A leucine lies exposed on a helix of the ribosome hibernation promoting factor from Myxococcota, flanked by two aspartates. Around it the site is largely polar, taking in a strand, an acidic loop and part of a second helix.

The target sequence is MEVSFTFRQVEPSEGVKNYAREKIAKLQKYLRAPLTADVILSVERHLQTVEVMVHGDGHRFAGTHQSEDMYASIDLVIDKIDRQIRDDKDASADRRKHSGGISQMSGKTEK

The starting antibody Fv is VH: EVTLKESGPALVKPTQTLTLTCTFSGFSLSEPGVGVGWIRQPPGKALEWLANIYGADNKSYNPSLKNRLTISKDTSKNQVVLTMTNMDPVDTATYYCARRYRLAFGVWGQGTMVTVSS VL: DIQMTQSPSSLSASVGDRVTITCLASEDIYDSLAWYQQKPGKAPKLLIYAADSLESGVPSRFSGSGSGTDYTLTISSLQPEDFATYYCQQTLSSPWTFGGGTKVEIK

Co-folded model of the target and the binder:
């Protein structure tokens, strides 16, 4: 699992990064290959926006949310992505009659 | 199991200060993105948000109450305290505390009725 | 401050009916909206957060939809236990204002 962070007009925070990594890591249970994620955190006035893009199993999942609370914005974005991944897995399972072995997607090595 | 319970006086005279305590269990305010808020409801009327506090001691208040509100926490006792000054009969309401997570109040106390009269 | 206009203020319906309740925000709230159910003498209960996310333990007949300023709570098939008052709340910017409520009564 590799997670990159971009902070726009907001001080980088290890607490925020660690929280985001922890929540994103819970998505890995739905994906066979190591996921990668790009996280953009920004603040304008009182609104704290989180944008997340997750790549896994040949698919892209994305979400954004804004609020007065950065941790809440992270939670809600990850909830949206969690739902997208689960919906995608259900649709894929319904279509499959046979499942052959598939090579794992290569992931990025992280810091 | 997450629970919250409000305590304080049932009767307050006009101009007095109301102090309400929310005692909670099953979660910690030290958890990121977790807060405790206060909401009131006059009899037969809509809900009104009053205040919120997070574990990082960042606070927010309903500005319509013109600095009458103070919210604080005691993490060692799992308590959040609301004070409201200069009480008036229009402040008669049921007062709730509730856990805020994912921007919503997901678990509420049972509420405490506060009557303001002479 | 963001004003929340909830409509209707009351409605009558029969068991099995599809019920819709509307909440209009005075400005864009970016899906930061919650729906609550309240029965007489009880505390409110969270149904929906973030406009369309169903709270754990809430029956799937409840759903939230909408975007921007216009949001809707739908009960797909009304049950006897669903007769209550419903409130929306914008959760974007303090003060986190509630709608005026919608009382759902037995027809």
């Amino acid at each position: 699992m590799e997670v990159s962070f971009t902070f726009r007009q907001v001080e980088p925070s290890e607490g925020v990064k660690n929280y985001a990594r922890e929540k994103i890591a819970k998505l890995q249970k739905y994906l066979r290959a190591p996921l990668t994620a790009d996280v953009i955190l920004s603040v304008e006035r009182h609104l704290q926006t989180v944008e997340v893009m997750v790549h896994g199993d040949g698919h892209r999942f994305a979400g954004t949310h804004q609020s007065e609370d950065m941790y809440a914005s992270i939670d809600l974005v990850i909830d949206k992505i969690d739902r997208q991944i689960r919906d995608d897995k259900d649709a894929s399972a319904d279509r499959r009659k046979h499942s052959g072995g598939i090579s794992q997607m290569s992931g990025k090595t992280e810091k | 199991e997450v629970t919250l319970k409000e305590s304080g006086p049932a009767l307050v005279k006009p101009t007095q200060t109301l102090t309400l305590t929310c005692t909670f269990s099953g979660f910690s305010l030290s958890e990121p993105g977790v807060g405790v808020g206060w909401i009131r409801q006059p009899p037969g009327k809509a809900l009104e948000w009053l205040a919120n506090i997070y574990g990082a001691d960042n606070k927010s208040y309903n500005p319509s109450l013109k600095n009458r509100l103070t919210i604080s926490k005691d993490t060692s006792k799992n308590q959040v305290v609301l004070t409201m000054t200069n009480m008036d009969p229009v402040d008669t309401a049921t007062y709730y505390c509730a856990r805020r997570y994912r921007l919503a109040f997901g678990v509420w106390g049972q509420g405490t009725m506060v009557t303001v009269s002479s | 401050d963001i004003q929340m206009t909830q409509s209707p203020s009351s409605l009558s319906a029969s068991v099995g009916d599809r019920v819709t309740i509307t909440c209009l925000a005075s400005e864009d709230i970016y899906d930061s909206l919650a729906w609550y159910q309240q029965k007489p003498g009880k505390a409110p209960k969270l149904l929906i957060y973030a406009a369309d996310s169903l709270e754990s333990g809430v029956p799937s007949r409840f759903s939230g939809s909408g975007s921007g300023t216009d949001y809707t709570l739908t009960i797909s098939s009304l049950q006897p236990e669903d007769f209550a008052t419903y409130y929306c709340q914008q959760t974007l910017s303090s003060p986190w204002t509630f709608g005026g409520g919608t009382k759902v009564e037995i027809k």

Every structure and outcome here is computed rather than measured. Residues are numbered sequentially along each chain.

At the start, that leucine, target L76, meets heavy-chain R102 and L103 and light-chain Y49 and A50. Each mutant is compared with the parent sequence, the best design so far, which is replaced only when a mutant is superior.

With light-chain Y30M and S53K, predicted affinity falls. In the parent sequence, Y30 rests against target Q66, while S53 grazes target R83. Lysine might repel that arginine, but the mutant cannot be placed reliably enough to tell.

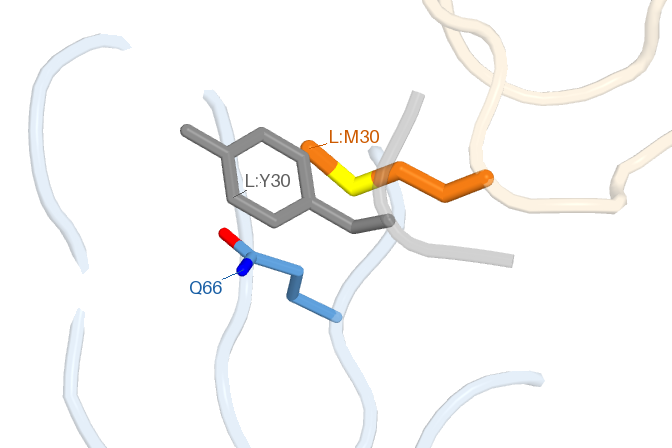
Light-chain Y30M beside target Q66, with the old side chain gray, the new one orange and the target blue. Each close-up shows one of several predicted models, with close polar atoms joined by dashes; some don't hold up in repeat predictions, and the text doesn't count them.

Heavy-chain P32Y and L103R with light-chain D52I give a mutant far inferior by the score. Its binding mode is uncertain. It replaces the proline against target Y19 and Y71, the leucine against target S67, A72 and L76, and the acid paired with target R83; any of these changes could matter.

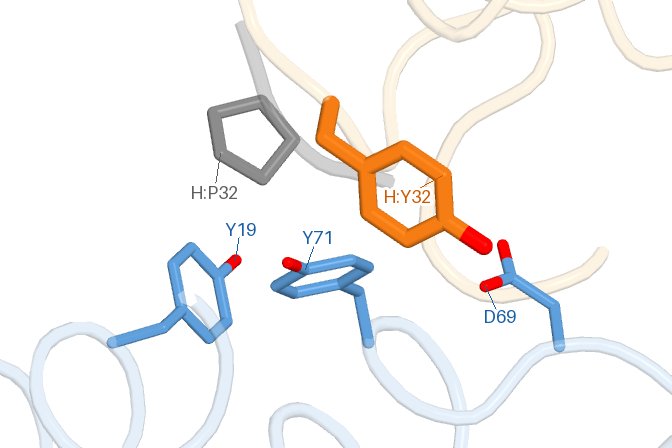
Heavy-chain P32Y, laid onto the parent's pose, near target Y19, D69 and Y71.

Light-chain Y49T and S53N make predicted affinity fall sharply. A short polar side chain replaces the framework ring that covers target L76, and an amide replaces the serine beside target R83. Without a dependable model of the complex, the contacts do not explain the drop.

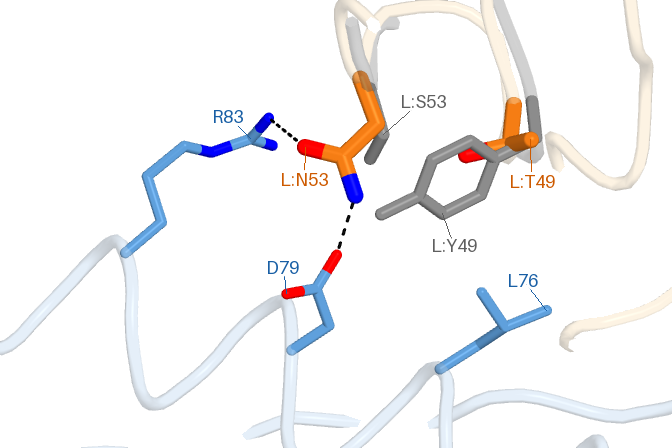
Light-chain Y49T and S53N with target L76, D79 and R83.

The light-chain mutant Y49R, A50R and S93G is far inferior by the score. Two neighbors of target L76 become long cations, and the serine bonded to target E68 is removed. Crowding by the adjacent arginines is plausible, but the complex remains undefined.

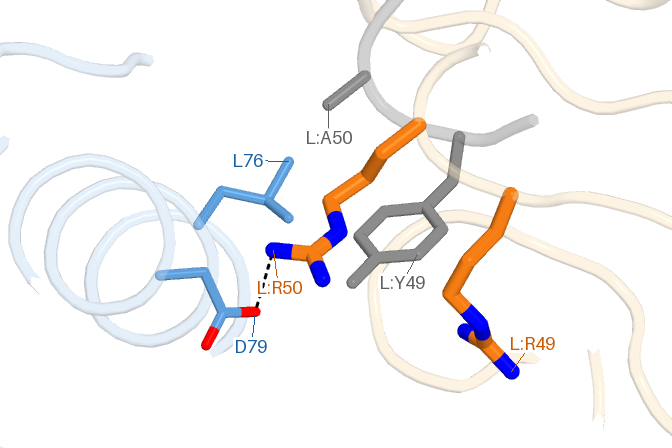
Light-chain Y49R and A50R near target L76 and D79.

When heavy-chain P32S and Y101G accompany light-chain Y30L, predicted affinity falls steeply. No trustworthy pose emerges. Glycine removes the tyrosine that hydrogen-bonds to target K23 and D75, but the partners of target Y19, Y71 and Q66 also change, so the cause stays open.

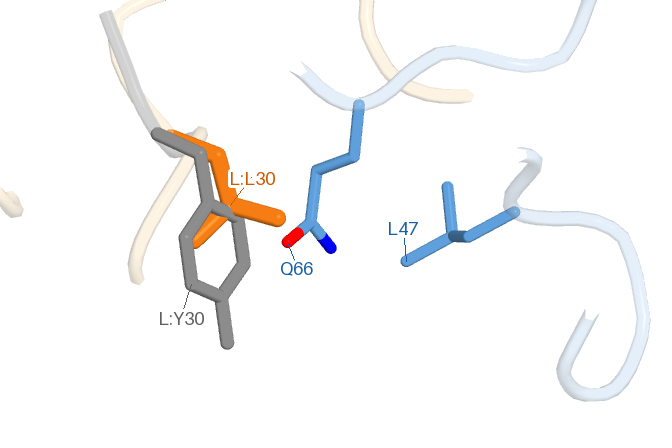
Light-chain Y30L, laid onto the parent's pose, beside target L47 and Q66.

Heavy-chain Y54F and R102K with light-chain Y30L leave predicted affinity about level. Phenylalanine, lacking a hydroxyl, loses the hydrogen bond to target D69. The lysine keeps the salt bridge to target D79 and adds packing against D75, while the leucine touches target L47 as well as Q66. Gains and losses may cancel, and the parent sequence stays.

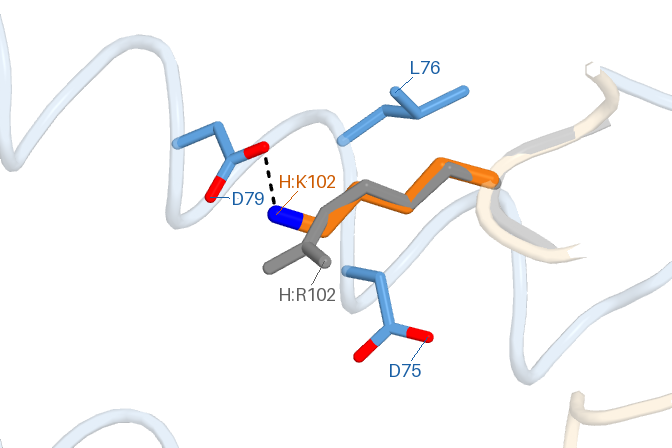
Heavy-chain R102K among target D75, L76 and D79.

Light-chain Y49F, D52L and S94I yield a mutant inferior by the score. Phenylalanine still covers target L76, but leucine forfeits the salt bridge to target R83, and isoleucine the hydrogen bonds to target E68. Heavy-chain Y54 also loses its bond to target D69. These polar losses are the likely cost.

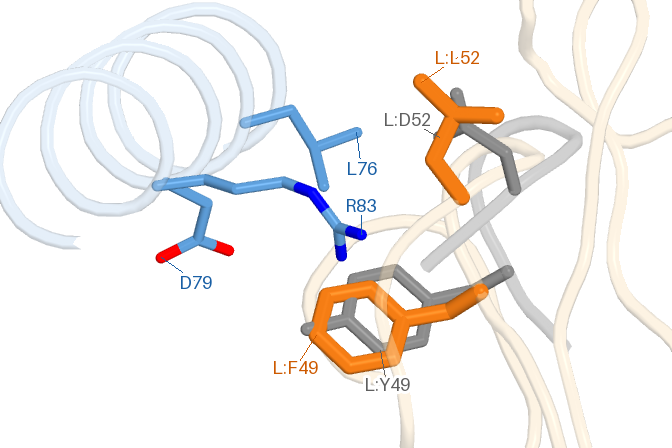
Light-chain Y49F and D52L with target L76, D79 and R83.

With heavy-chain R102K and light-chain Y30L, predicted affinity rises. Like the arginine, the lysine touches target L76 and pairs with D79, but it also lies along D75, plausibly a good setting for a flexible chain with a cationic tip. The leucine keeps contact with target Q66. Neither can be credited alone. The earlier level mutant differs only by heavy-chain Y54F, suggesting that the bond to target D69 matters. The double mutant becomes the parent sequence.

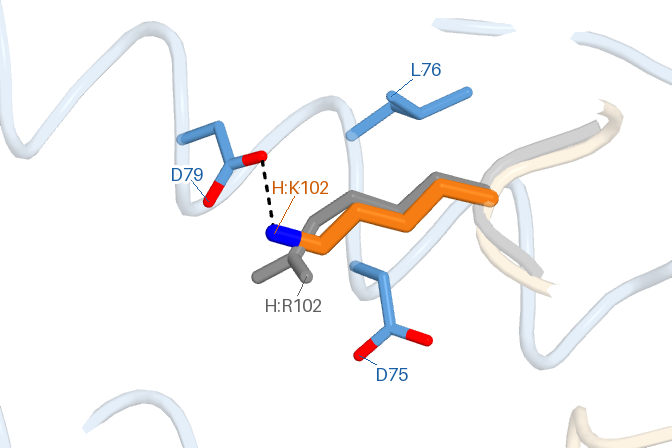
Heavy-chain R102K against target D75, L76 and D79.

On substituting heavy-chain Y54F and light-chain S93E, predicted affinity falls. The hydrogen bond to target D69 is lost again. Glutamate bonds to target H46, but trades serine's hydrogen bond to target E68 for a probably repulsive meeting of two acids.

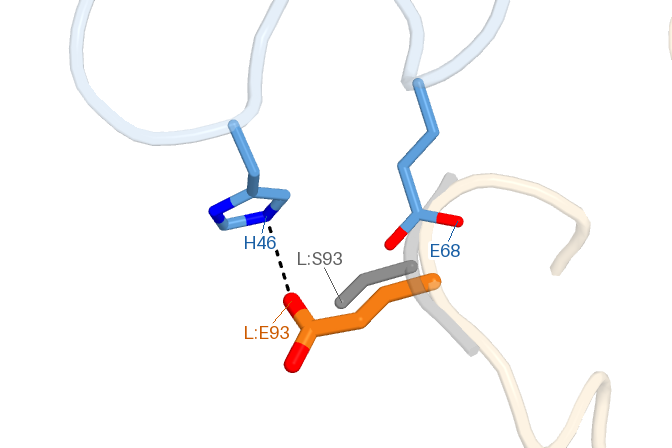
Light-chain S93E near target H46 and E68.

The heavy-chain mutant L29I, P32G and K102R is inferior by the score. Position 29 makes no lasting target contact either way. Glycine only brushes target Y19 and Y71, and arginine keeps the bridge to target D79 but leaves D75, so thinner packing may be responsible.

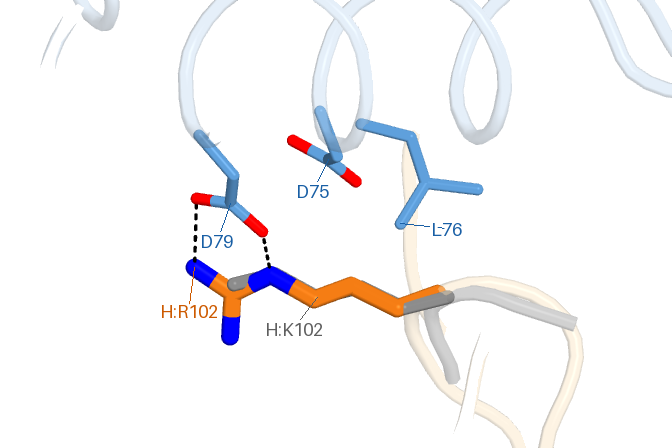
Heavy-chain K102R with target D75, L76 and D79.

Heavy-chain P32M and L103N with light-chain Y49R prove superior by the score. Methionine keeps contact with both target tyrosines and adds a backbone hydrogen bond to target Y19. Asparagine gives up packing against target S67 and A72, still touches L76, and bonds to the backbone of Q66, suggesting that an amide suits this junction of helix and strand. The arginine lets go of target L76, and bonds to target K23 and E68 lapse, while heavy-chain N58 bonds to target D69. All three substitutions are carried forward, their separate contributions unknown.

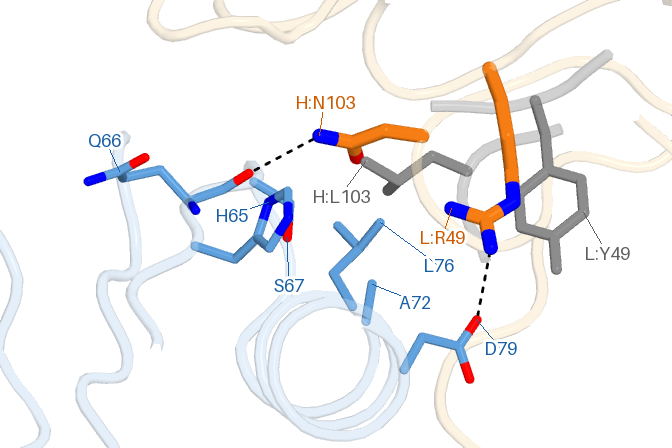
Heavy-chain L103N and light-chain Y49R with target H65, Q66, S67, A72, L76 and D79.

With heavy-chain M32P and A56D and light-chain S32N, predicted affinity rises. The restored proline lies against target Y19 and Y71, while aspartate loses alanine's contact with Y71. Where serine has become idle, the longer asparagine bonds to target H65 and the backbone of Q66. Heavy-chain Y54, Y101 and N103 gain bonds to target D69, K23 and S67, respectively, though heavy-chain N58 loses its own. The richer network may explain the gain, and this becomes the parent sequence.

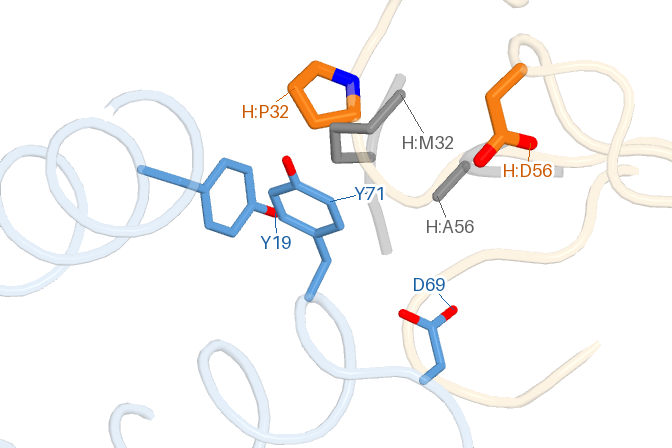
Heavy-chain M32P and A56D near target Y19, D69 and Y71.

Heavy-chain Y101K with light-chain N32L is far inferior by the score. The pose is uncertain, but lysine could repel target K23, the tyrosine's hydrogen-bond partner, and leucine has no side-chain amide to offer target H65 and Q66.

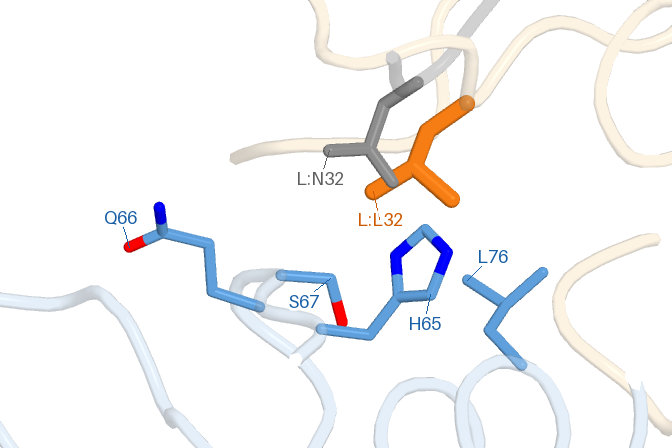
Light-chain N32L with target H65, Q66, S67 and L76.

For heavy-chain N103L with light-chain T91F and S93K, predicted affinity falls greatly. Leucine retains target A72 but loses L76 and the bond to S67. Lysine abandons target E68, and the heavy-chain Y54 bond to target D69 vanishes. Light-chain position 91 does not consistently reach the target before or after, so any effect there is probably indirect.

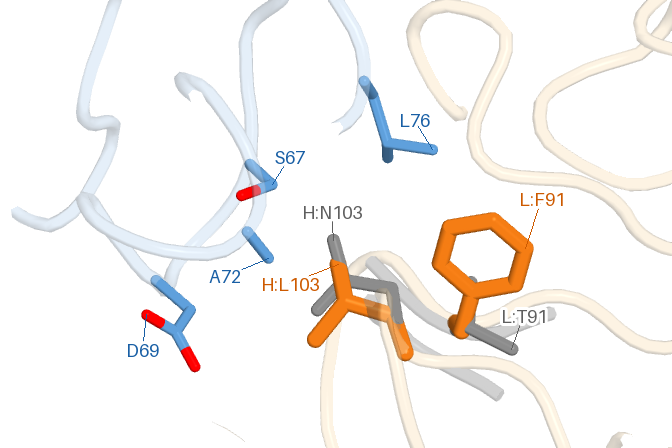
Heavy-chain N103L and light-chain T91F with target S67, D69, A72 and L76.

Heavy-chain Y54S and light-chain L30D leave the score essentially unchanged. Serine loses target D69, but heavy-chain R100 forms a salt bridge to it, perhaps compensating. Aspartate exchanges contact with target L47 for a bond to the backbone of Q66, while light-chain S93 releases target E68. Neither substitution is kept.

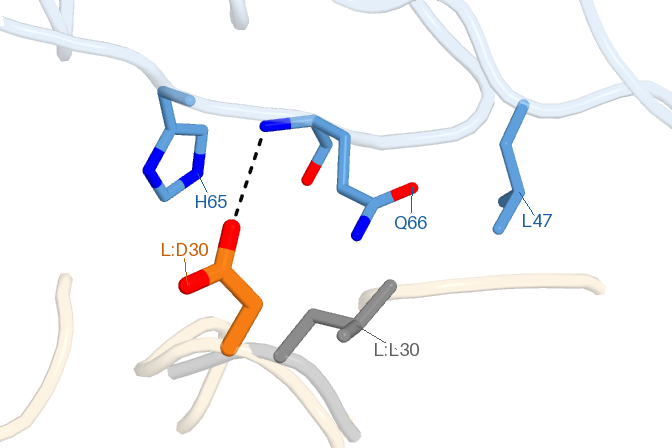
Light-chain L30D beside target L47, H65 and Q66.

The best design, far superior to the start by the score, carries heavy-chain A56D, R102K and L103N and light-chain Y30L, S32N and Y49R. Its interface is confidently modelled.

Its sequence is VH: EVTLKESGPALVKPTQTLTLTCTFSGFSLSEPGVGVGWIRQPPGKALEWLANIYGDDNKSYNPSLKNRLTISKDTSKNQVVLTMTNMDPVDTATYYCARRYKNAFGVWGQGTMVTVSS VL: DIQMTQSPSSLSASVGDRVTITCLASEDILDNLAWYQQKPGKAPKLLIRAADSLESGVPSRFSGSGSGTDYTLTISSLQPEDFATYYCQQTLSSPWTFGGGTKVEIK

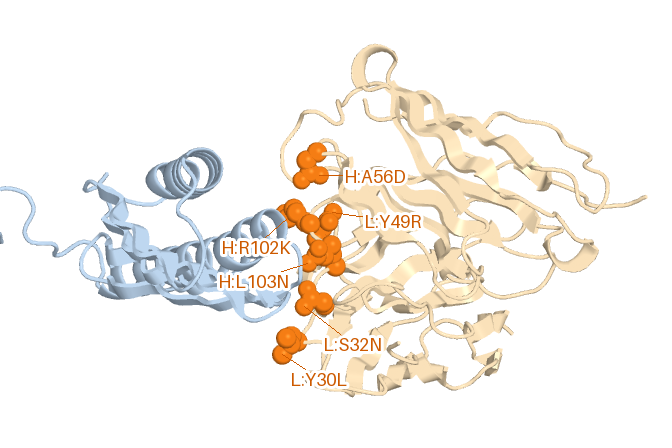
The final complex, with the target pale blue, the binder pale orange and side chains that differ from the start as orange spheres.

The predictions favor modest packing around target L76, supplied by heavy-chain K102 and N103 and light-chain A50, with complementary charges nearby: heavy-chain K102 for target D79 and light-chain D52 for target R83. Along target H65 to S67 they favor amides at light-chain 32 and heavy-chain 103, with leucine at light-chain 30. At the rim, heavy-chain P32 fits target Y19 and Y71, while hydroxyl-bearing heavy-chain Y54 and Y101 and light-chain S93 serve target D69, K23 and E68. Since substitutions come in groups, these preferences are inferences. The predictions disfavor mutants that bring like charges together, place arginines at both light-chain 49 and 50, or remove polar partners without replacement.